# Substitutions in a minibinder against a probable molybdenum cofactor guanylyltransferase

The target is a probable molybdenum cofactor guanylyltransferase from Aneurinibacillus.

Target sequence: MEGIILAGGHSSRMGQPKELLLVEGVPLIERTRRLLTPVMDRCVIISNHPERLKMIPNEVPIYPDDIPGQGPLGGIVTAMRVATSDILFVVACDMPALEADVVLQLCDRASMLEKEYDIIYPVWSGRAHPLCALYHRRVWPFAEALLKDGRRRMFDLIDGRRTFAWDATLSFPTDPFCNINTVQDYDEFQKGERV

Starting binder sequence: MSELEEYRERRRRYRRRPRLNVRVRTKGYDVLITINQDGGPAISAKPLSEDVARGLRRLYARYGDDAEALERAVRRFLEELERR

Predicted structure:
Amino acid sequence: MEGIILAGGHSSRMGQPKELLLVEGVPLIERTRRLLTPVMDRCVIISNHPERLKMIPNEVPIYPDDIPGQGPLGGIVTAMRVATSDILFVVACDMPALEADVVLQLCDRASMLEKEYDIIYPVWSGRAHPLCALYHRRVWPFAEALLKDGRRRMFDLIDGRRTFAWDATLSFPTDPFCNINTVQDYDEFQKGERV
Amino acid sequence: MSELEEYRERRRRYRRRPRLNVRVRTKGYDVLITINQDGGPAISAKPLSEDVARGLRRLYARYGDDAEALERAVRRFLEELERR
């Protein structure tokens, strides 16, 4: 199983790259890497700005998007091209509350991807999180076809494949998937951590 | 502790968690409930909606670790949803 870290998404609302926001003094991308490294056979980063990632160990491969401007789906297509494992744990760098138990419980379901399902994603309190999810590499031709047709929505990939949803609500009393998309989201998260 | 040692420790803890798997398939649903002695259930489904999730959580709370009773209750619940 291979960890795929999607970095360098659109950050226009933040004024700075989301993957470099500090939580407890550590950039989000490094926090994410630290969660995956103990569990994954290897980790790969998809980023168009490797110069921003000097804090990442040199042995971690960093690949730009094959086709720029295609959103997270473009990053996933690139990841499936460079991956050496059949099962990919795909994660975005905008979930500051993500914890090791999310990774471990999601990975417990990986055997479902061998025969029955192509994608397993978590749902917490009715919200799906396809950018913290398991993907079988066999979805690659379908993901490429979506991009060729000009379709970039993650739910076009999810709805078009055999998917199994994990209801993580009972496993986590607070939302481990909360996102940072704006300066206000970041400020609110920092205040909650101090309380 | 090295990243490898931390990884091995986390994997050992994960494998120690006992599990009871309740799988129910109907015409419209595929549901898996994994029950751990140390925590709440892990519910997975196709499809998963808020009604499905809420109902399955309530059935787990009522029937707990009685796998046969839980399986029967889940099947009846899913079949009732299919009639709507």
């Amino acid at each position: 199983m291979e960890g795929i870290i999607l970095a360098g998404g659109h950050s226009s609302r933040m004024g700075q790259p989301k993957e470099l926001l500090l939580v407890e003094g550590v950039p989000l991308i490094e926090r994410t890497r630290r969660l995956l490294t103990p569990v994954m056979d290897r980790c790969v980063i998809i980023s168009n700005h490797p110069e921003r990632l000097k804090m990442i160990p040199n042995e971690v491969p960093i690949y730009p998007d094959d086709i720029p401007g295609q959103g997270p789906l473009g990053g996933i297509v690139t990841a499936m091209r460079v991956a050496t494992s059949d099962i990919l744990f795909v994660v975005a760098c905008d979930m500051p509350a993500l914890e090791a138990d999310v990774v471990l419980q999601l990975c417990d379901r990986a055997s479902m991807l061998e025969k029955e399902y192509d994608i397993i994603y978590p749902v917490w309190s009715g919200r799906a999180h396809p950018l913290c999810a398991l993907y079988h590499r066999r979805v690659w031709p379908f993901a490429e076809a979506l991009l060729k047709d000009g379709r970039r929505r993650m739910f076009d990939l999810i709805d078009g494949r055999r998917t199994f949803a994990w209801d993580a609500t009972l496993s986590f009393p607070t939302d481990p998937f909360c996102n940072i998309n704006t300066v206000q989201d970041y400020d609110e998260f920092q205040k909650g951590e101090r309380v | 502790m090295s990243e490898l040692e931390e990884y091995r420790e986390r994997r050992r803890r994960y494998r120690r968690r006992p599990r009871l798997n309740v799988r129910v398939r109907t015409k419209g649903y595929d549901v898996l409930i994994t029950i751990n002695q140390d925590g709440g259930p892990a519910i997975s489904a196709k499809p998963l909606s808020e009604d499905v999730a809420r109902g399955l959580r309530r059935l787990y709370a009522r029937y707990g670790d009685d796998a046969e009773a839980l399986e029967r209750a889940v099947r009846r619940f899913l079949e009732e949803l299919e009639r709507r």

Every structure here, and every verdict on whether a substitution helps, harms or preserves binding, is computed rather than measured.

## 1. R11W

For R11W, the model expects binding to rise relative to the starting design. In the binder's first helix, R11 only grazes target V39, whereas tryptophan lies against V39, L104 and C107. A broad aromatic ring probably suits this nonpolar patch better than a flexible, charged side chain. This variant becomes the template, the best design so far, on which further variants are built and against which they are judged.

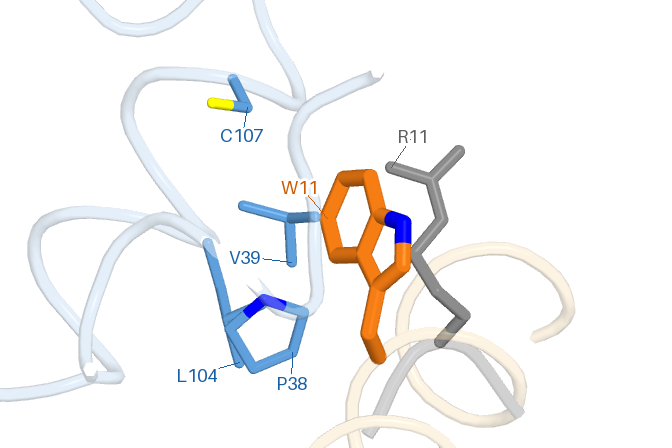
R11W, with the old side chain in gray, the new one in orange, and target P38, V39, L104 and C107 in blue. Here and below, any dashes link polar atoms that lie close in one sampled model; the text counts only contacts that most of the models share.

## 2. R10N and L48S

When it comes to R10N with L48S, predicted binding gets much worse. In the template, R10 of helix 1 forms a salt bridge with target D101 and touches L104, while the binder's loop residue L48 rests against target V123, A165 and D167. The variant cannot be placed reliably on the target. Short polar side chains plausibly give up both sets of contacts, but the pair does not show which loss matters more.

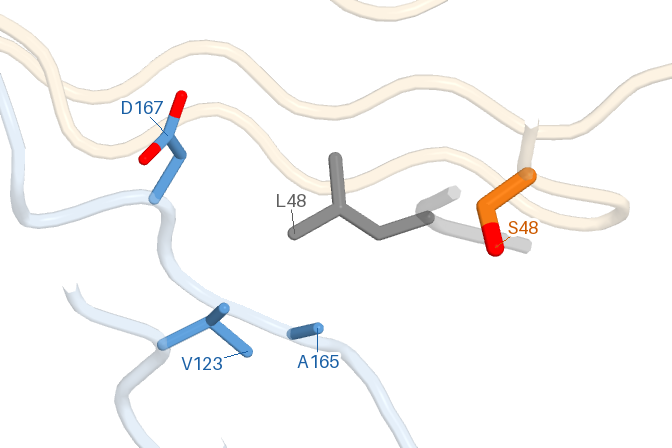
L48S, overlaid on the template's pose, with target V123, A165 and D167.

## 3. R25K and L32F

Put simply, R25K with L32F is predicted to make this binder stick far less tightly. R25, in the binder's first strand, makes a salt bridge with target E116, and L32, in its second strand, meets target F164. No dependable bound structure emerges for the variant. Lysine keeps the charge with a shorter reach and phenylalanine adds bulk, so either could be responsible.

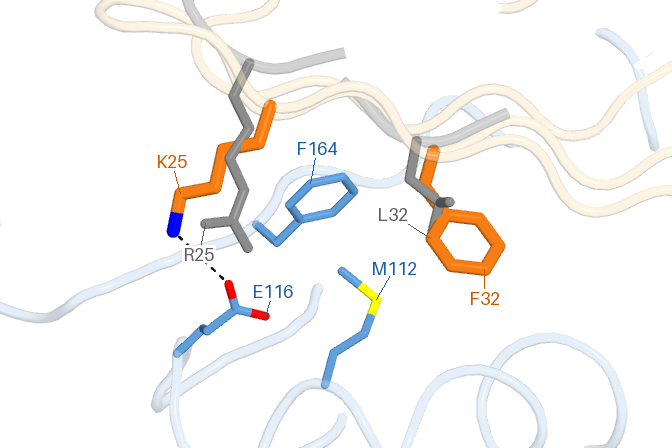
L32F and R25K with target M112, E116 and F164.

## 4. L32Y

On this prediction, L32Y would make binding much weaker. With tyrosine replacing the leucine that touches target F164, the model finds no convincing way to seat the binder. The site may lack room for an aromatic ring, which would also fit variant 3, although it does not clear R25K. The template keeps L32.

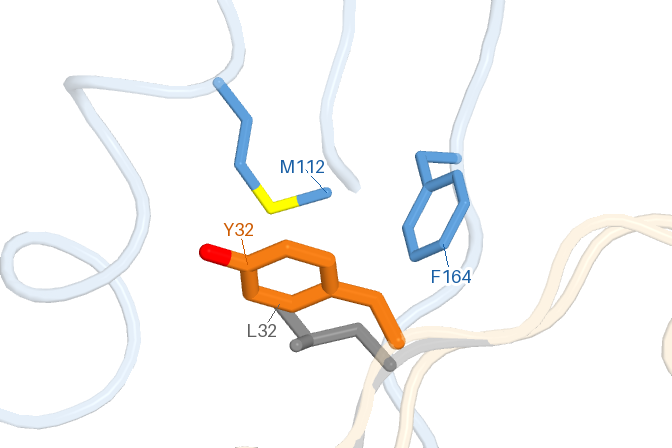
L32Y beside target M112 and F164.

## 5. R10E and L48A

For R10E with L48A, the model expects binding to fall sharply. The bound arrangement is too uncertain to read new contacts from. Glutamate would put a negative charge near target D101, the former partner of binder R10, and alanine would cover less of target V123, A165 and D167 than leucine does. Both effects are plausible, and they cannot be separated here.

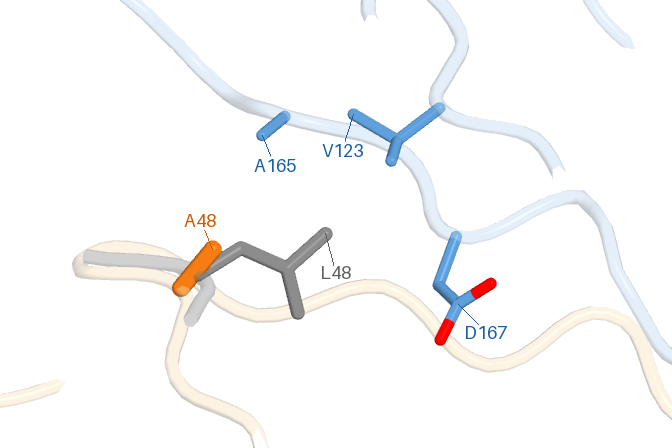
L48A with target V123, A165 and D167.

## 6. W11Y and A45W

With W11Y and A45W, modelled binding gets worse. Tyrosine at binder position 11 still meets target V39 and L104 but no longer reaches C107. In binder strand 3, W45 keeps the backbone hydrogen bond to target A165 and adds contact with D167.

Elsewhere, binder P41 gains a backbone hydrogen bond to target S171, and binder A42 meets target W166. However, binder Y7 and R10 lose touch with target L104, and binder I43 stops leaning on target D167. Poorer packing along helix 1 may outweigh the gains, though neither substitution can be blamed alone.

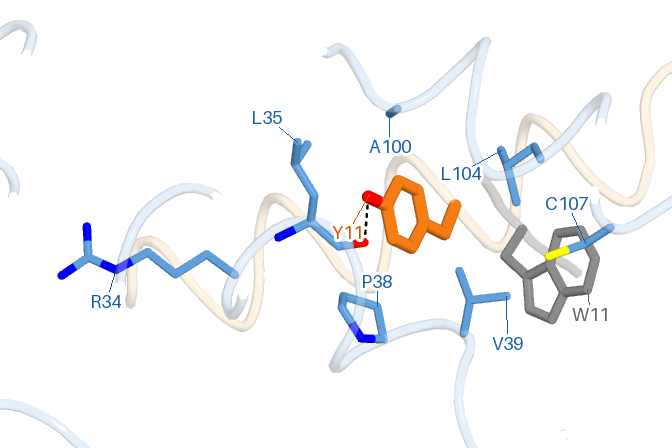
W11Y among target residues including V39, L104 and C107.

## 7. R17V and L48M

In short, R17V with L48M is expected to make the binder hold on less tightly. The binder's loop residue R17 only brushes target D108, and valine there makes no lasting contact. Binder M48 retains target A165 and D167 but loses V123, while binder P41 gains a backbone hydrogen bond to target S171. Branched leucine may fill this spot better than methionine, although removing a positive charge near D108 could also count.

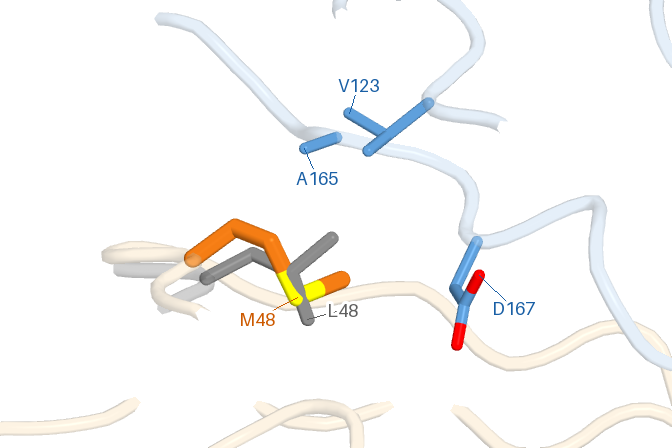
L48M with target V123, A165 and D167.

## 8. R10N

On this prediction, R10N alone would weaken binding. Asparagine loses both the salt bridge to target D101 and the contact with L104, presumably because it is neutral and too short. The decline is smaller than in variant 2, which suggests that L48S does additional harm there. The template still carries only R11W.

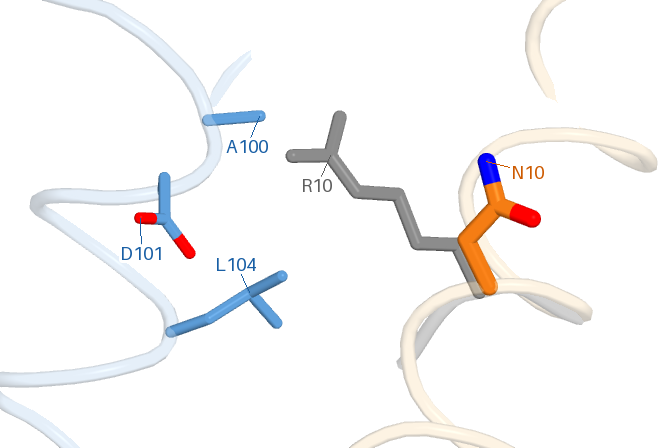
R10N with target A100, D101 and L104.

## 9. Y7I and S44F

For Y7I with S44F, the model expects binding to rise greatly. In helix 1, isoleucine keeps the tyrosine's contacts with target L35, P38 and A100, but gives up L104 and a hydrogen bond to the L35 backbone. In strand 3, S44 hydrogen-bonds to target R109 and touches F164, whereas phenylalanine nestles among R109, I120, F164 and W166.

Binder L4 also gains contact with target R34, and binder W11 with target D108, while binder R19 comes near the like-charged target R109. Burying a ring in a largely nonpolar pocket is a likely benefit, but this variant isolates neither substitution. Both enter the template.

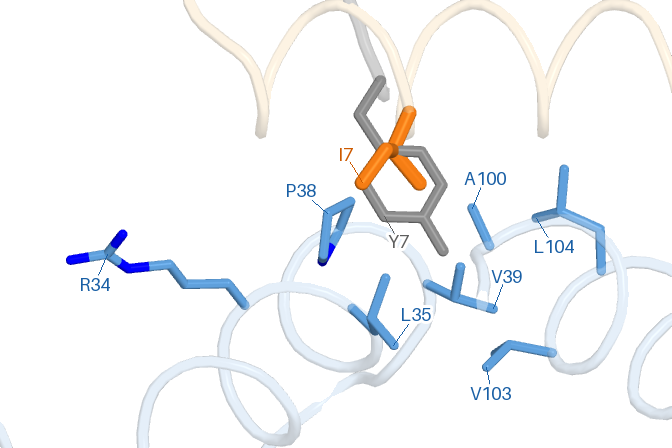
Y7I among target residues including L35, P38, A100 and L104.

## 10. D30N

When it comes to D30N, computed binding gets far worse. In binder strand 2, D30 hydrogen-bonds to target Y117 and lies against F164. Asparagine is almost the same size, yet it leaves the binder without a trustworthy placement. The charged carboxylate may be the better acceptor for the tyrosine hydroxyl, though the contacts do not fully explain so large an effect.

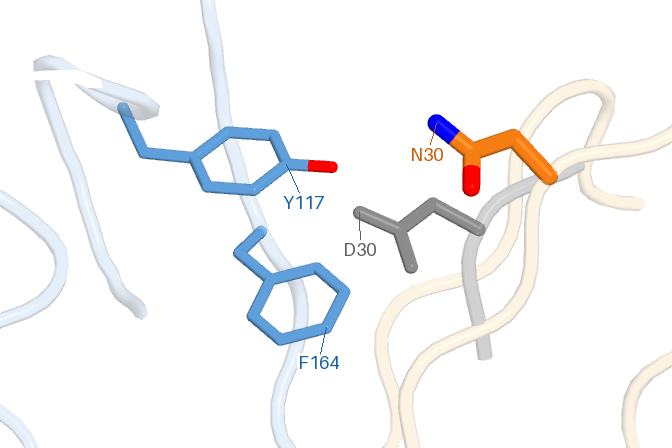
D30N, overlaid on the template's pose, with target Y117 and F164.

## 11. G40M

Put simply, G40M is predicted to make this binder stick more tightly. Glycine in strand 3 scarcely reaches target L170, while methionine extends to D101 and S171, probably covering surface that was left open.

Around it, binder Y14 gains a hydrogen bond to target D101, binder A42 meets target Q105, and binder L32 trades target M112 for R109. Binder R19 loses its salt bridge with target D108, but also its unfavorable closeness to R109. G40M joins the template.

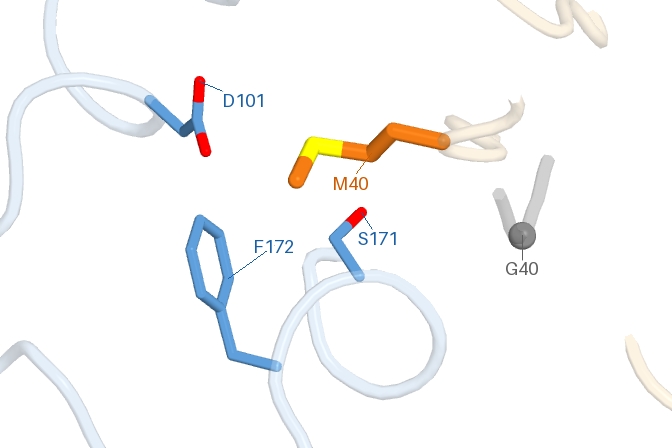
G40M, with the previous binder overlaid on the new pose, beside target D101, S171 and F172.

## 12. L4K

On this prediction, L4K would make binding little different. Near the start of helix 1, leucine touches target T37 and P38, and lysine keeps only P38. Binder M40 picks up target F172, and binder F44 picks up target Q105. Position 4 seems to be a tolerant site at the rim of the interface. The template retains leucine.

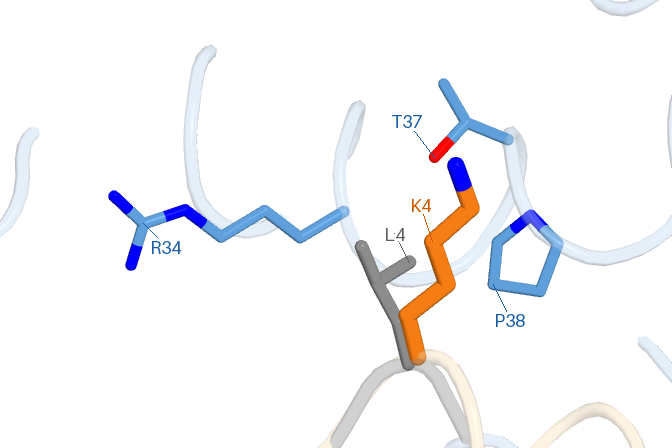
L4K with target R34, T37 and P38.

## 13. F44Y

For F44Y, the model expects binding to hold about level. Tyrosine preserves the ring's contacts with target R109, F164, A165 and W166, loses I120 and adds a hydrogen bond to Q105, which binder M40 now touches too. The polar gain may roughly offset the nonpolar loss. The template is unchanged.

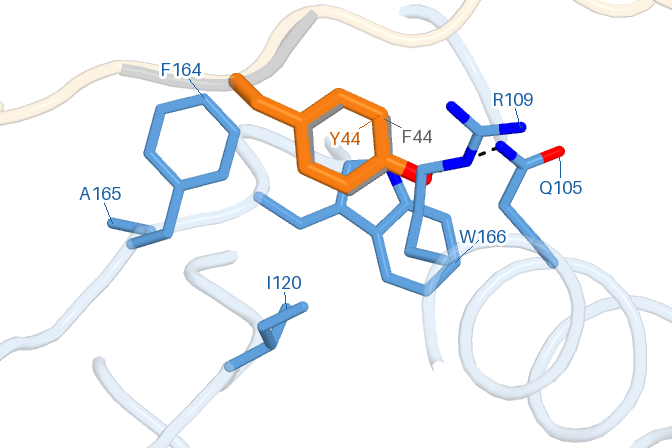
F44Y with target Q105, R109, I120, F164, A165 and W166.

## 14. F44A

With F44A, predicted binding gets worse. Alanine still touches target F164 and W166 but loses R109, I120 and A165. Binder L32 also parts from target R109, and binder M40 replaces binder A42 against target Q105. The pocket is probably left underfilled, which supports a role for the ring in variant 9.

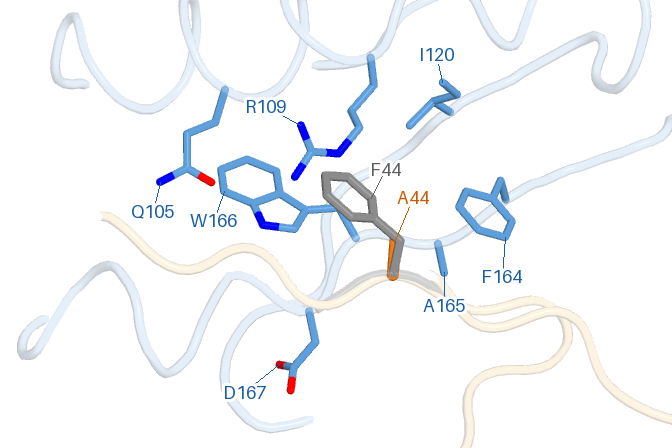
F44A among target residues including R109, I120, F164 and W166.

## 15. F44R

Simply put, F44R is expected to make the binder stick far less tightly. The model settles on no reliable complex, so the arginine's contacts are unknown. It would likely bring a positive charge next to target R109 and into the nonpolar surroundings of I120, F164 and W166. Size alone appears insufficient here, and F44 stays.

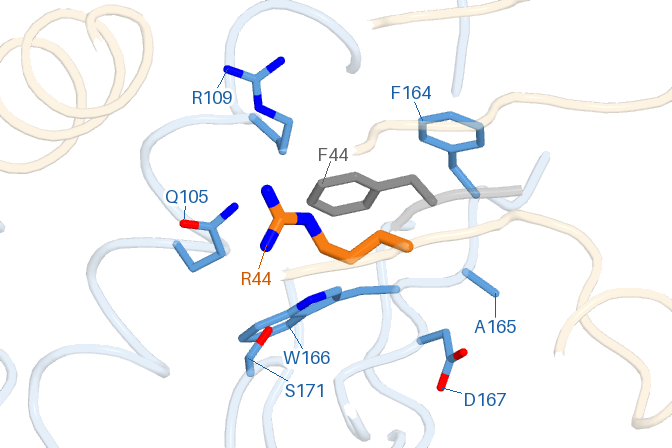
F44R, overlaid on the template's pose, with target residues including Q105, R109, F164 and W166.

## The best design and what the target favors

The best design overall is variant 11, which carries Y7I, R11W, G40M and S44F. It is predicted to bind far better than the start, with a confidently modelled interface.

Final binder sequence: MSELEEIRERWRRYRRRPRLNVRVRTKGYDVLITINQDGMPAIFAKPLSEDVARGLRRLYARYGDDAEALERAVRRFLEELERR

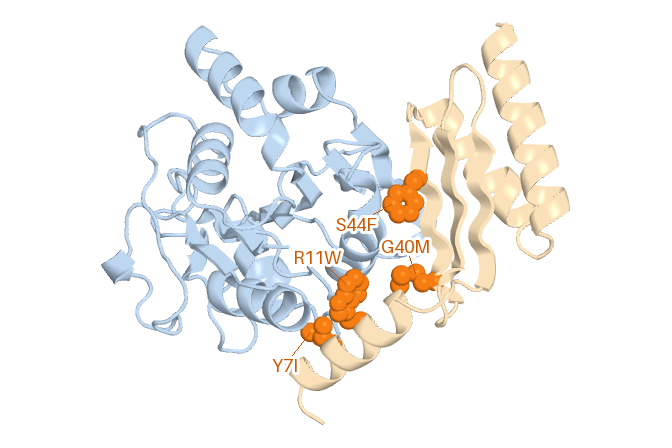
The final complex, with the target in pale blue, the binder in pale orange, and the side chains from Y7I, R11W, G40M and S44F as orange spheres.

The predictions favor a binder that lays helix 1 against the target's helices and pairs strand 3 with a target strand, through backbone hydrogen bonds from binder I43 and A45 to target D167 and A165. On the helix, they favor tryptophan at position 11 for target V39, L104 and C107, and arginine at 10 for target D101. Isoleucine fits at 7, though its own contribution is untested, and position 4 accepts leucine or lysine.

On the binder's strands, they favor phenylalanine or tyrosine at 44 for the pocket lined by target R109, F164 and W166, methionine over glycine at 40, leucine at 32, and aspartate at 30 facing target Y117. Binder L48 and R25 look worth keeping, although both are changed only alongside other substitutions.

The changes to avoid, on these predictions, are a small or positively charged side chain at binder position 44, an aromatic ring at 32, asparagine in place of the charged residues at 10 and 30, and probably a shorter side chain at 48.